Researcher: The target is a HEPN domain-containing protein from an Elusimicrobiota bacterium: MEQKENLRELLAQGRLKPHKATAQGIGKLFAVVERDLVDAKVEGISLDRRFTIAYNVALQAGRALLAAEGYRTSGQAHHATIFQALRNLLGQEHHHLLDYMDDCRSKRNLAEYMGTEIASKQETEELIEEAQSFADLARSLIRRNYPHLLV

The starting minibinder is: MEGEPFDEEEQVLIVAYFAEAKRLAGGSLDDDAIKDFARFMRRNRSRFTAGNPAELVREFLDERARRHQ

Computed backbone of the complex, before any changes:
């Protein structure tokens, strides 16, 4: 009963699909990550845009790591599925960061549907820092476990 | 009323209701659930209170469960 969100269940639901990553595909995702990390630090844009760009860093880094693990998401709720799948693939020491990213996803989505601001300046700056850390983690795990995908 | 921006007190309550909804749903809500939550909050804006958030949130979760049955 406790395994409703496990990897097998995500696959059975069609929310997750097998995927063979390529170094080119991983490289494209990290190119977006690197561009967006620079863009998220631009002071001349609104806090909501900075938050959204930093969230996109985490999303694309997560997609890269998931792809390296052999999966891609499918269906309407794919953002949530990325962090759910990674939570099942990675060790417990990373769960707090994945839960944090899922909270950022829900915060952004709630604000969009409610028509409110996403986050404070402090929360936005925190996400920028955490998104950098998550992208670094994703790259280090891929380099360690799938070095052929990073060139 | 539904189209009016939420004031500061209402936003604080929405955050509290959302946190409770996540807690009762096992710690996370997918994108469709968040969309339904937002719609529910707009429909029930006149019921926002500093009282027990679990009651309004329980109604939201019950409504969703009925839709999926």
């Amino acid at each position: 009963m406790e395994q409703k969100e496990n990897l097998r269940e995500l696959l059975a639901q069609g929310r997750l699909k097998p995927h063979k990553a390529t170094a080119q595909g991983i490289g494209k995702l990290f190119a977006v990550v690197e561009r967006d990390l620079v863009d998220a630090k631009v002071e001349g844009i609104s806090l909501d845009r900075r938050f959204t760009i930093a969230y996109n860093v985490a999303l694309q880094a997560g997609r890269a790591l998931l792809a390296a693990e052999g999966y891609r998401t499918s269906g309407q709720a794919h953002h949530a599925t990325i962090f759910q799948a990674l939570r099942n693939l990675l060790g417990q020491e990373h769960h707090h960061l994945l839960d944090y990213m899922d909270d950022c996803r829900s915060k952004r989505n709630l604000a969009e549907y409610m028509g409110t601001e996403i986050a404070s300046k402090q929360e936005t700056e925190e996400l920028i820092e955490e998104a950098q850390s998550f992208a670094d983690l994703a790259r280090s795990l891929i380099r360690r476990n799938y070095p052929h995908l990073l060139v | 009323m539904e189209g009016e921006p939420f004031d500061e007190e209402e936003q604080v309550l929405i955050v509290a209701y959302f946190a409770e909804a996540k807690r009762l749903a096992g710690g996370s809500l997918d994108d469709d659930a968040i969309k339904d939550f937002a719609r529910f909050m707009r429909r029930n804006r006149s019921r926002f209170t500093a009282g027990n958030p679990a009651e309004l949130v329980r109604e939201f979760l019950d409504e969703r469960a009925r839709r999926h049955q």

Modeller: Every structure and effect here is a computed prediction, without experimental confirmation.

Researcher: Is F18H, in the binder's first helix, bad news for binding?

Modeller: Yes, predicted binding falls far below the starting design's. Phe18 rests against the target's Ser106 and Leu110, and histidine reaches both as well. The difference probably lies in chemistry: a smaller, more polar ring is a poorer cover for a hydrophobic leucine. The starting design remains the current lead.

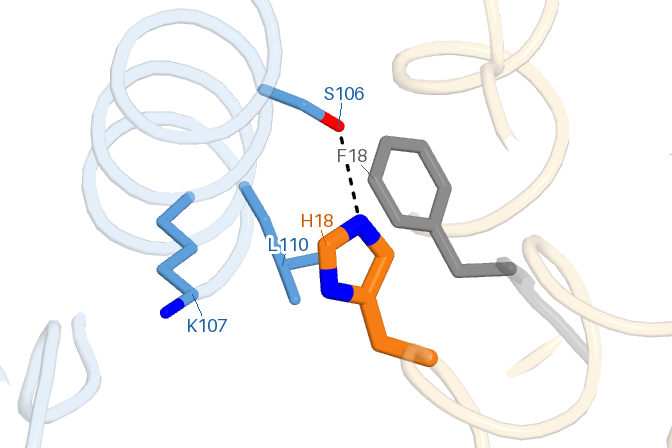
F18H, with the old side chain in gray, the new one in orange and target Ser106, Lys107 and Leu110 in blue. These views use one predicted model apiece and draw its polar contacts as dashes; the discussion ignores those that don't recur across predictions.

Researcher: Say we engineer S28H into a binder loop. Gain, loss, or no real change?

Modeller: No real change is predicted, so Ser28 stays. It hydrogen-bonds to target Asp102 and Arg105, whereas histidine only grazes those two and Glu2. Meanwhile, binder Phe6 picks up target Thr116, and binder Val15 meets target Ile118. Either these contacts compensate, or the serine's bonds contribute little.

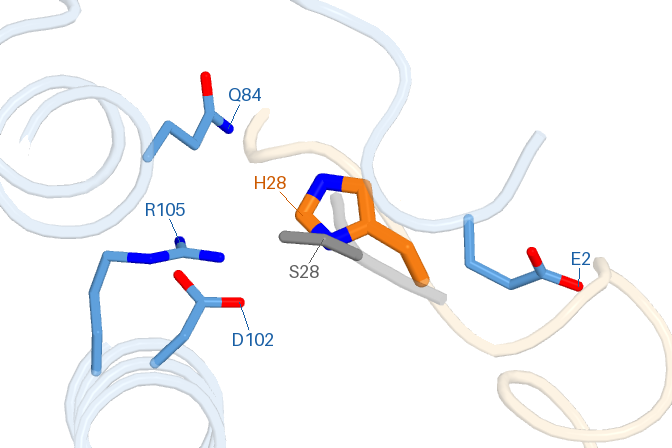
S28H with target Glu2, Gln84, Asp102 and Arg105.

Researcher: Classify binding after F18Y as increased, decreased, or unchanged.

Modeller: Sharply decreased in the prediction, so the variant is dropped. Tyrosine preserves the packing against target Ser106 and Leu110 and even adds a hydrogen bond to Ser106. Accommodating the hydroxyl in this patch may cost more than that bond repays.

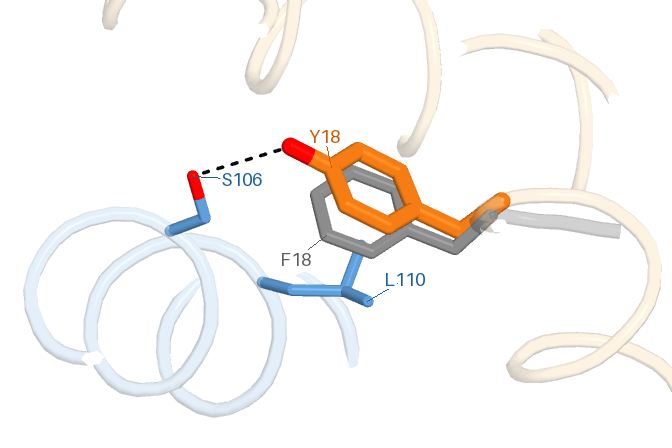
F18Y beside target Ser106 and Leu110.

Researcher: Is A38L with R42V, both in the second helix, harmful or helpful?

Modeller: Very harmful, the prediction suggests. Ala38 sits against target Tyr113 and Met114, and leucine extends to Leu110 too. Arg42 hydrogen-bonds to the backbone of target Tyr113, while valine makes no lasting contact. Crowding at 38, the missing bond at 42, or both could be responsible. Neither mutation is kept.

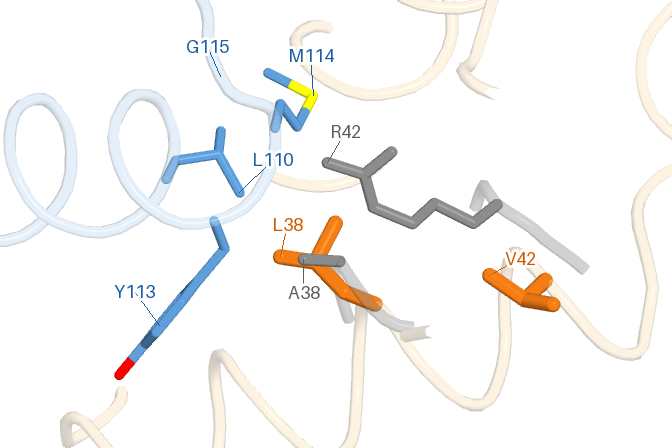
A38L and R42V with target Leu110, Tyr113, Met114 and Gly115.

Researcher: Is it true that F18L with S28E would leave binding unaffected?

Modeller: No, modelled binding drops steeply. The variant has no reliable placement on the target, so its contacts cannot be read. It replaces both the ring covering target Ser106 and Leu110 and the serine bonded to target Asp102 and Arg105. Glutamate might be repelled by Asp102, but the two effects cannot be separated.

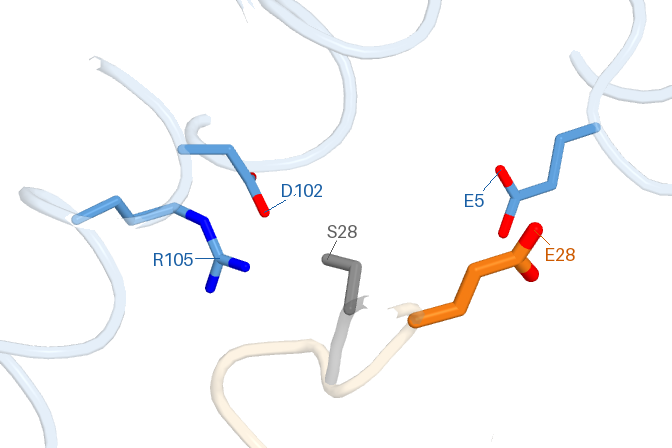
S28E, with the variant laid onto the earlier design's pose, near target Glu5, Asp102 and Arg105.

Researcher: Is Q11R, in the first helix, bad news for binding?

Modeller: No, it's good news: predicted binding improves, and this variant becomes the current lead. Gln11 lies against Thr116 in a target loop. Arginine keeps that contact and reaches the neighbouring Glu117, while binder Phe6 also meets Thr116. A long, positive side chain plausibly suits the acidic neighbour, although no salt bridge appears.

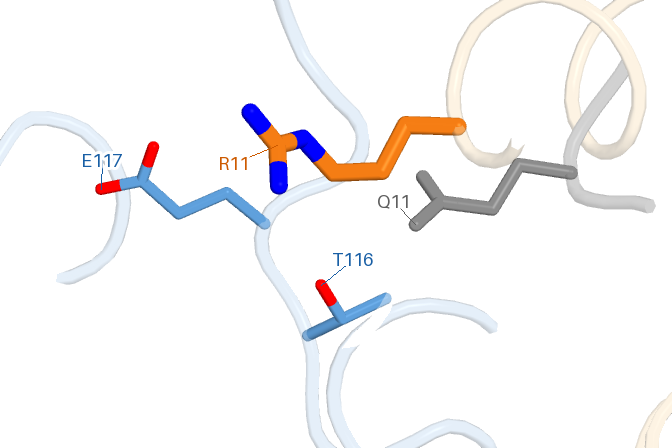
Q11R beside target Thr116 and Glu117.

Researcher: Say we add I14L and F18A to that same helix. Gain, loss, or no real change?

Modeller: A large predicted loss. Leu14 touches target Met114, as isoleucine does, but Ala18 loses target Ser106 and scarcely reaches Leu110. Binder Met41 also leaves target Met114, and a new salt bridge from binder Lys22 to target Asp102 does not rescue the variant. Removing the ring is the likelier cause, though it is not isolated here.

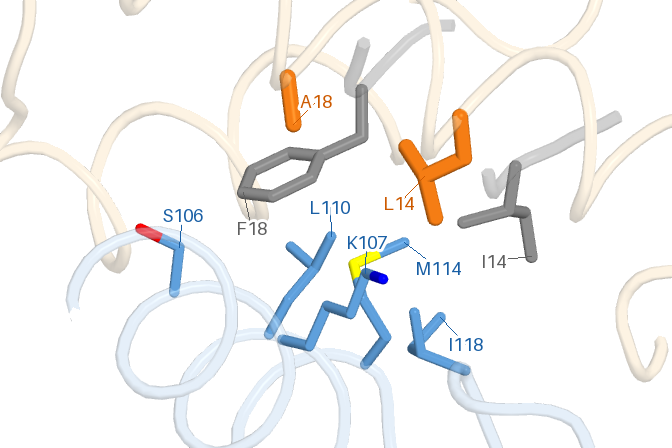
I14L and F18A with target Ser106, Leu110, Met114 and Ile118.

Researcher: How would you classify binding with D31T and K35A in the second helix: increased, decreased, or unchanged?

Modeller: Greatly decreased, as computed, with no dependable bound arrangement. In the current lead, Asp31 forms a salt bridge with target Arg105 and a hydrogen bond with Asn109, while binder Lys35 lies against target Tyr113. Threonine lacks the charge and alanine the reach, and either could matter.

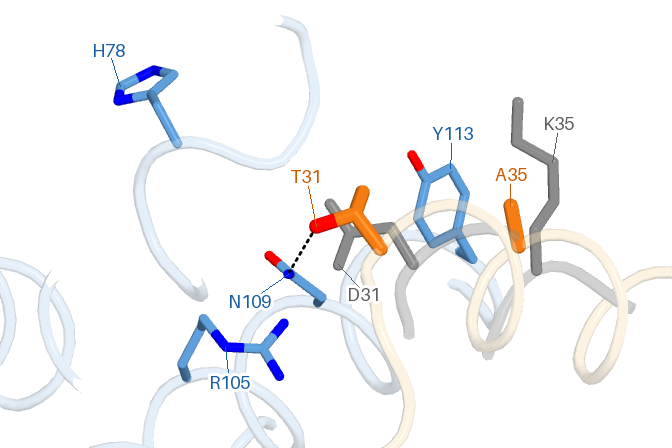
D31T and K35A with target His78, Arg105, Asn109 and Tyr113.

Researcher: Is F18E with I34P harmful or helpful?

Modeller: Severely harmful in the prediction, which finds no convincing way to seat the binder. Ile34, in the second helix, normally nestles among target Ser106, Asn109, Leu110 and Tyr113, sharing Ser106 and Leu110 with binder Phe18. Glutamate brings a charge to that patch, and proline may distort the helix.

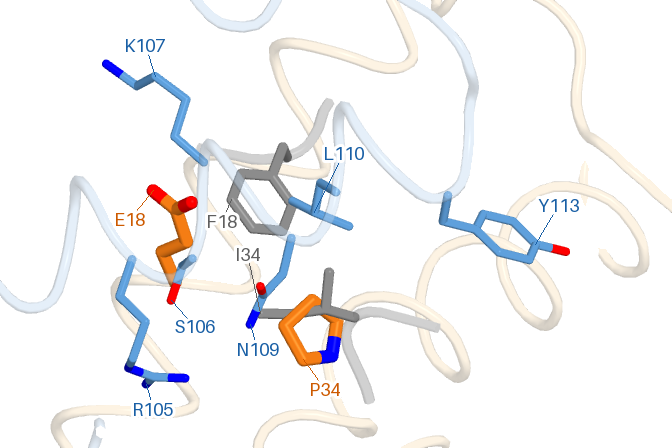
I34P and F18E with target Ser106, Asn109, Leu110 and Tyr113.

Researcher: Is it true that D32Q with R42K, in the second helix, would leave binding unaffected?

Modeller: No, binding is predicted to rise, and both mutations join Q11R in the current lead. The contacts do not explain why. Position 32 has no stable target contact before or after, and Lys42, like arginine, bonds to the backbone of target Tyr113 and leans on Met114. Neither mutation can be credited alone.

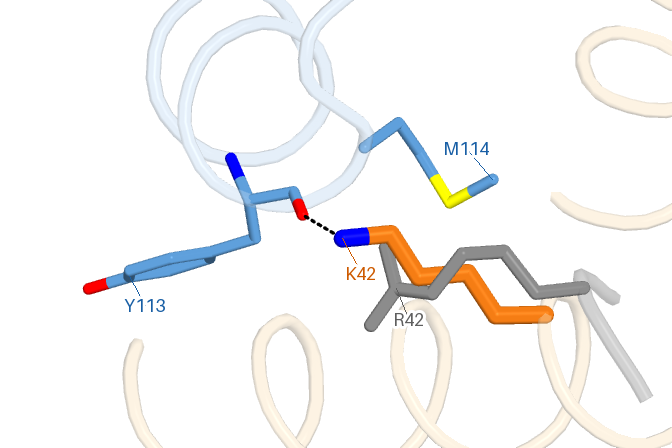
R42K beside target Tyr113 and Met114.

Researcher: Would I34V be bad news for binding?

Modeller: Neither good nor bad, by prediction, so Ile34 stays. Valine is one carbon smaller but still meets target Ser106, Asn109, Leu110 and Tyr113. The site seems to tolerate a small trim when the side chain remains branched and hydrophobic.

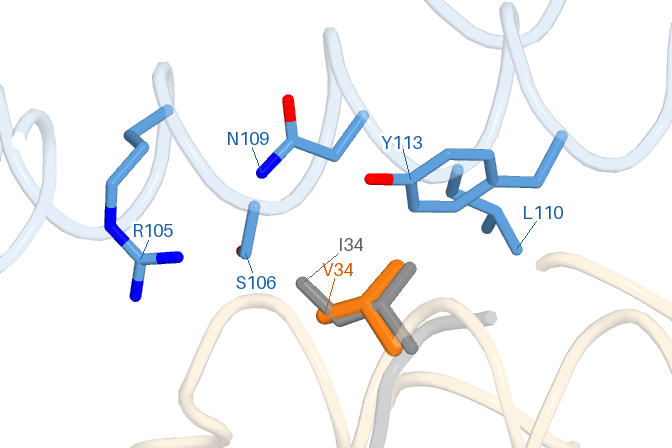
I34V with target Arg105, Ser106, Asn109, Leu110 and Tyr113.

Researcher: Say we engineer L29F, in the loop before the second helix, along with I34E. Gain, loss, or no real change?

Modeller: A predicted loss. Position 29 keeps its backbone hydrogen bond to target Arg105. Glu34 gains a salt bridge to that arginine and hydrogen bonds to target Ser106 and Asn109, but gives up isoleucine's contact with Leu110. The polar bonds may not repay the lost hydrophobic packing, although Phe29 could contribute too.

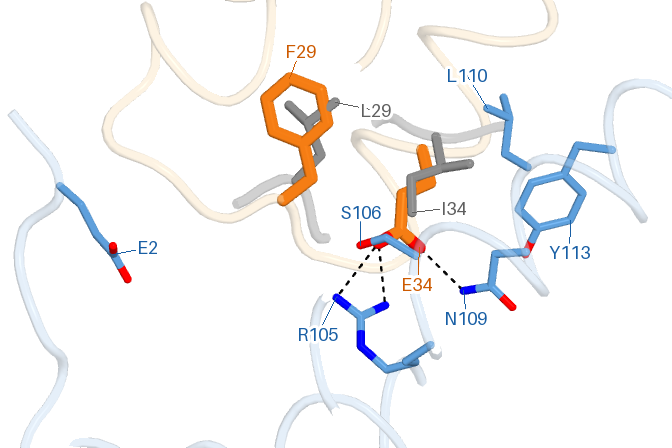
I34E and L29F with target Glu2, Arg105, Ser106, Asn109, Leu110 and Tyr113.

Researcher: Classify binding after F18T with I34K: increased, decreased, or unchanged?

Modeller: Heavily decreased in the model, with no trustworthy placement. Two hydrophobic side chains that cover target Leu110 give way to a short polar one and a charged one. That probably dismantles the centre of the interface.

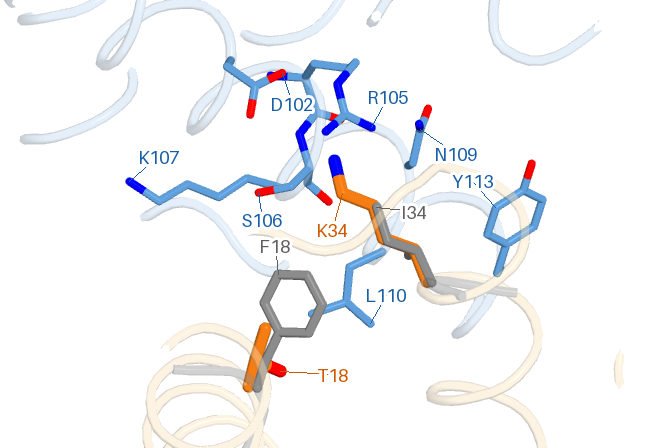
I34K and F18T, laid onto the earlier design's pose, near target Arg105, Ser106, Asn109, Leu110 and Tyr113.

Researcher: Is A38P harmful or helpful?

Modeller: Very harmful, going by the prediction. Where alanine meets target Tyr113 and Met114, proline meets Leu110 and Met114. Binder Arg11 gains target Met114, but binder Phe6 loses Met114 and Thr116, and binder Phe37 loses Leu110. Proline lacks the backbone hydrogen needed for helical bonding, so a distorted second helix could explain these scattered changes.

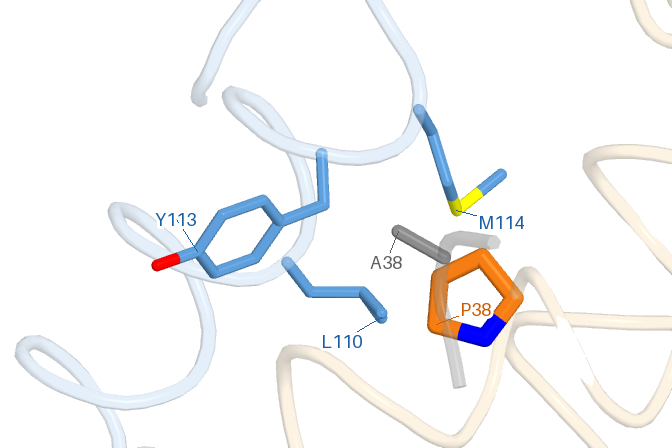
A38P beside target Leu110, Tyr113 and Met114.

Researcher: Is it true that V15A, in the first helix, together with L29F would leave binding unaffected?

Modeller: Yes, predicted binding is essentially unaffected, and the current lead stands. Position 15 only brushes target Ile118 either way. Position 29 loses its backbone bond to target Arg105, while binder Arg11 and Ile14 gain contacts with target Glu117 and Ile118, respectively. Tolerance of Phe29 here hints that I34E drives the loss in the earlier pairing.

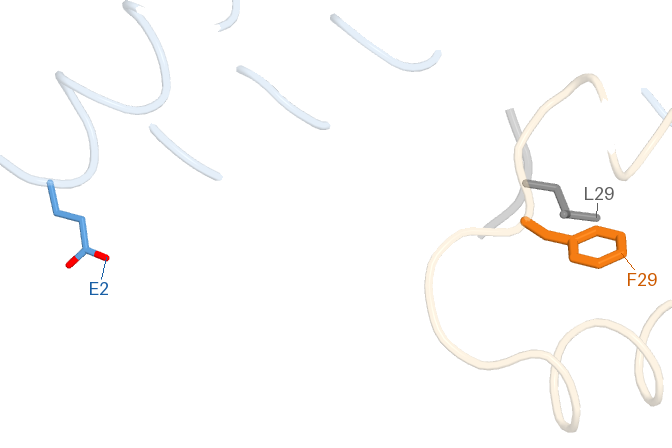
L29F near target Glu2.

Researcher: Is A38M bad news for binding?

Modeller: Yes, very bad news for predicted binding. Methionine touches target Leu110 and Tyr113 instead of Tyr113 and Met114, and the binder shifts. Its Arg11 gains target Met114, but its Met41 loses that residue, its Phe6 leaves target Thr116, and its Lys42 no longer bonds to target Tyr113. There seems to be too little room for a long side chain.

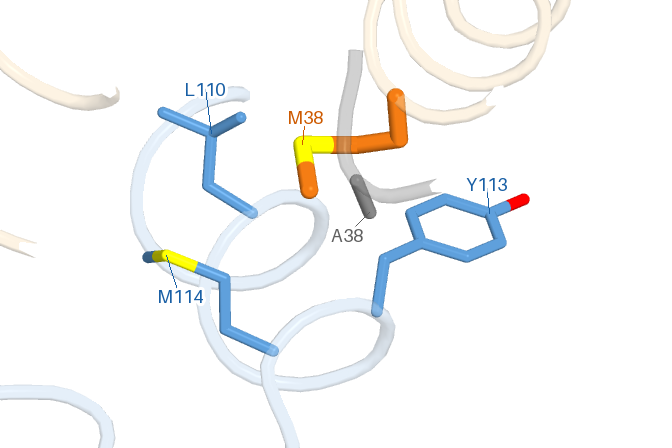
A38M beside target Leu110, Tyr113 and Met114.

Researcher: Say we put E55A into the third helix. Gain, loss, or no real change?

Modeller: No real change is expected, and it is not kept. Neither glutamate nor alanine makes a persistent target contact there, which fits the outcome.

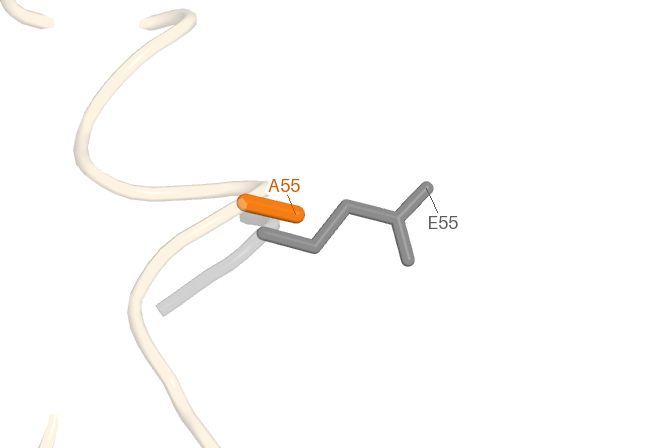
E55A, with no target residue close enough to be drawn.

Researcher: Which design comes out best overall?

Modeller: The one carrying Q11R, D32Q and R42K, predicted to bind far better than the start, with a confidently modelled interface: MEGEPFDEEERVLIVAYFAEAKRLAGGSLDDQAIKDFARFMKRNRSRFTAGNPAELVREFLDERARRHQ

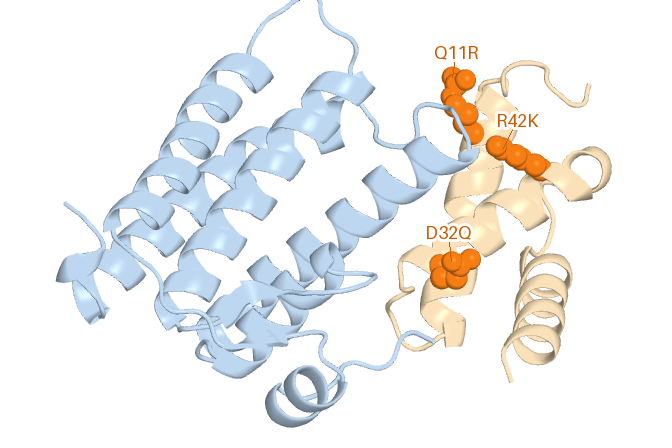
The final complex, with the target in pale blue, the binder in pale orange and the side chains changed by Q11R, D32Q and R42K as orange spheres.

Researcher: What does this target want from a binder?

Modeller: The predictions favor close hydrophobic packing over target Leu110, Tyr113 and Met114. On the binder, that means phenylalanine at 18, isoleucine or valine at 34, and a small, helix-friendly alanine at 38. Its Phe6, Ile14, Lys35, Phe37 and Met41 complete the packing.

Around that centre, the best design pairs binder Lys22 with target Asp103, binder Asp31 with target Asn109 and Tyr113, and binder Lys42 with the target's Tyr113 backbone. Arginine is favored over glutamine at binder position 11, and Gln32 and Lys42 are favored as a pair. Binder positions 15, 28, 29 and 55 appear more forgiving.

The predictions argue against smaller or more polar residues at 18, bulk or proline at 38, and replacing Asp31 and Lys35 together. Charge or proline at 34 also looks risky, though that evidence comes only from paired mutations. Extra polar bonds appear to be a poor trade for a well-fitted hydrophobic centre.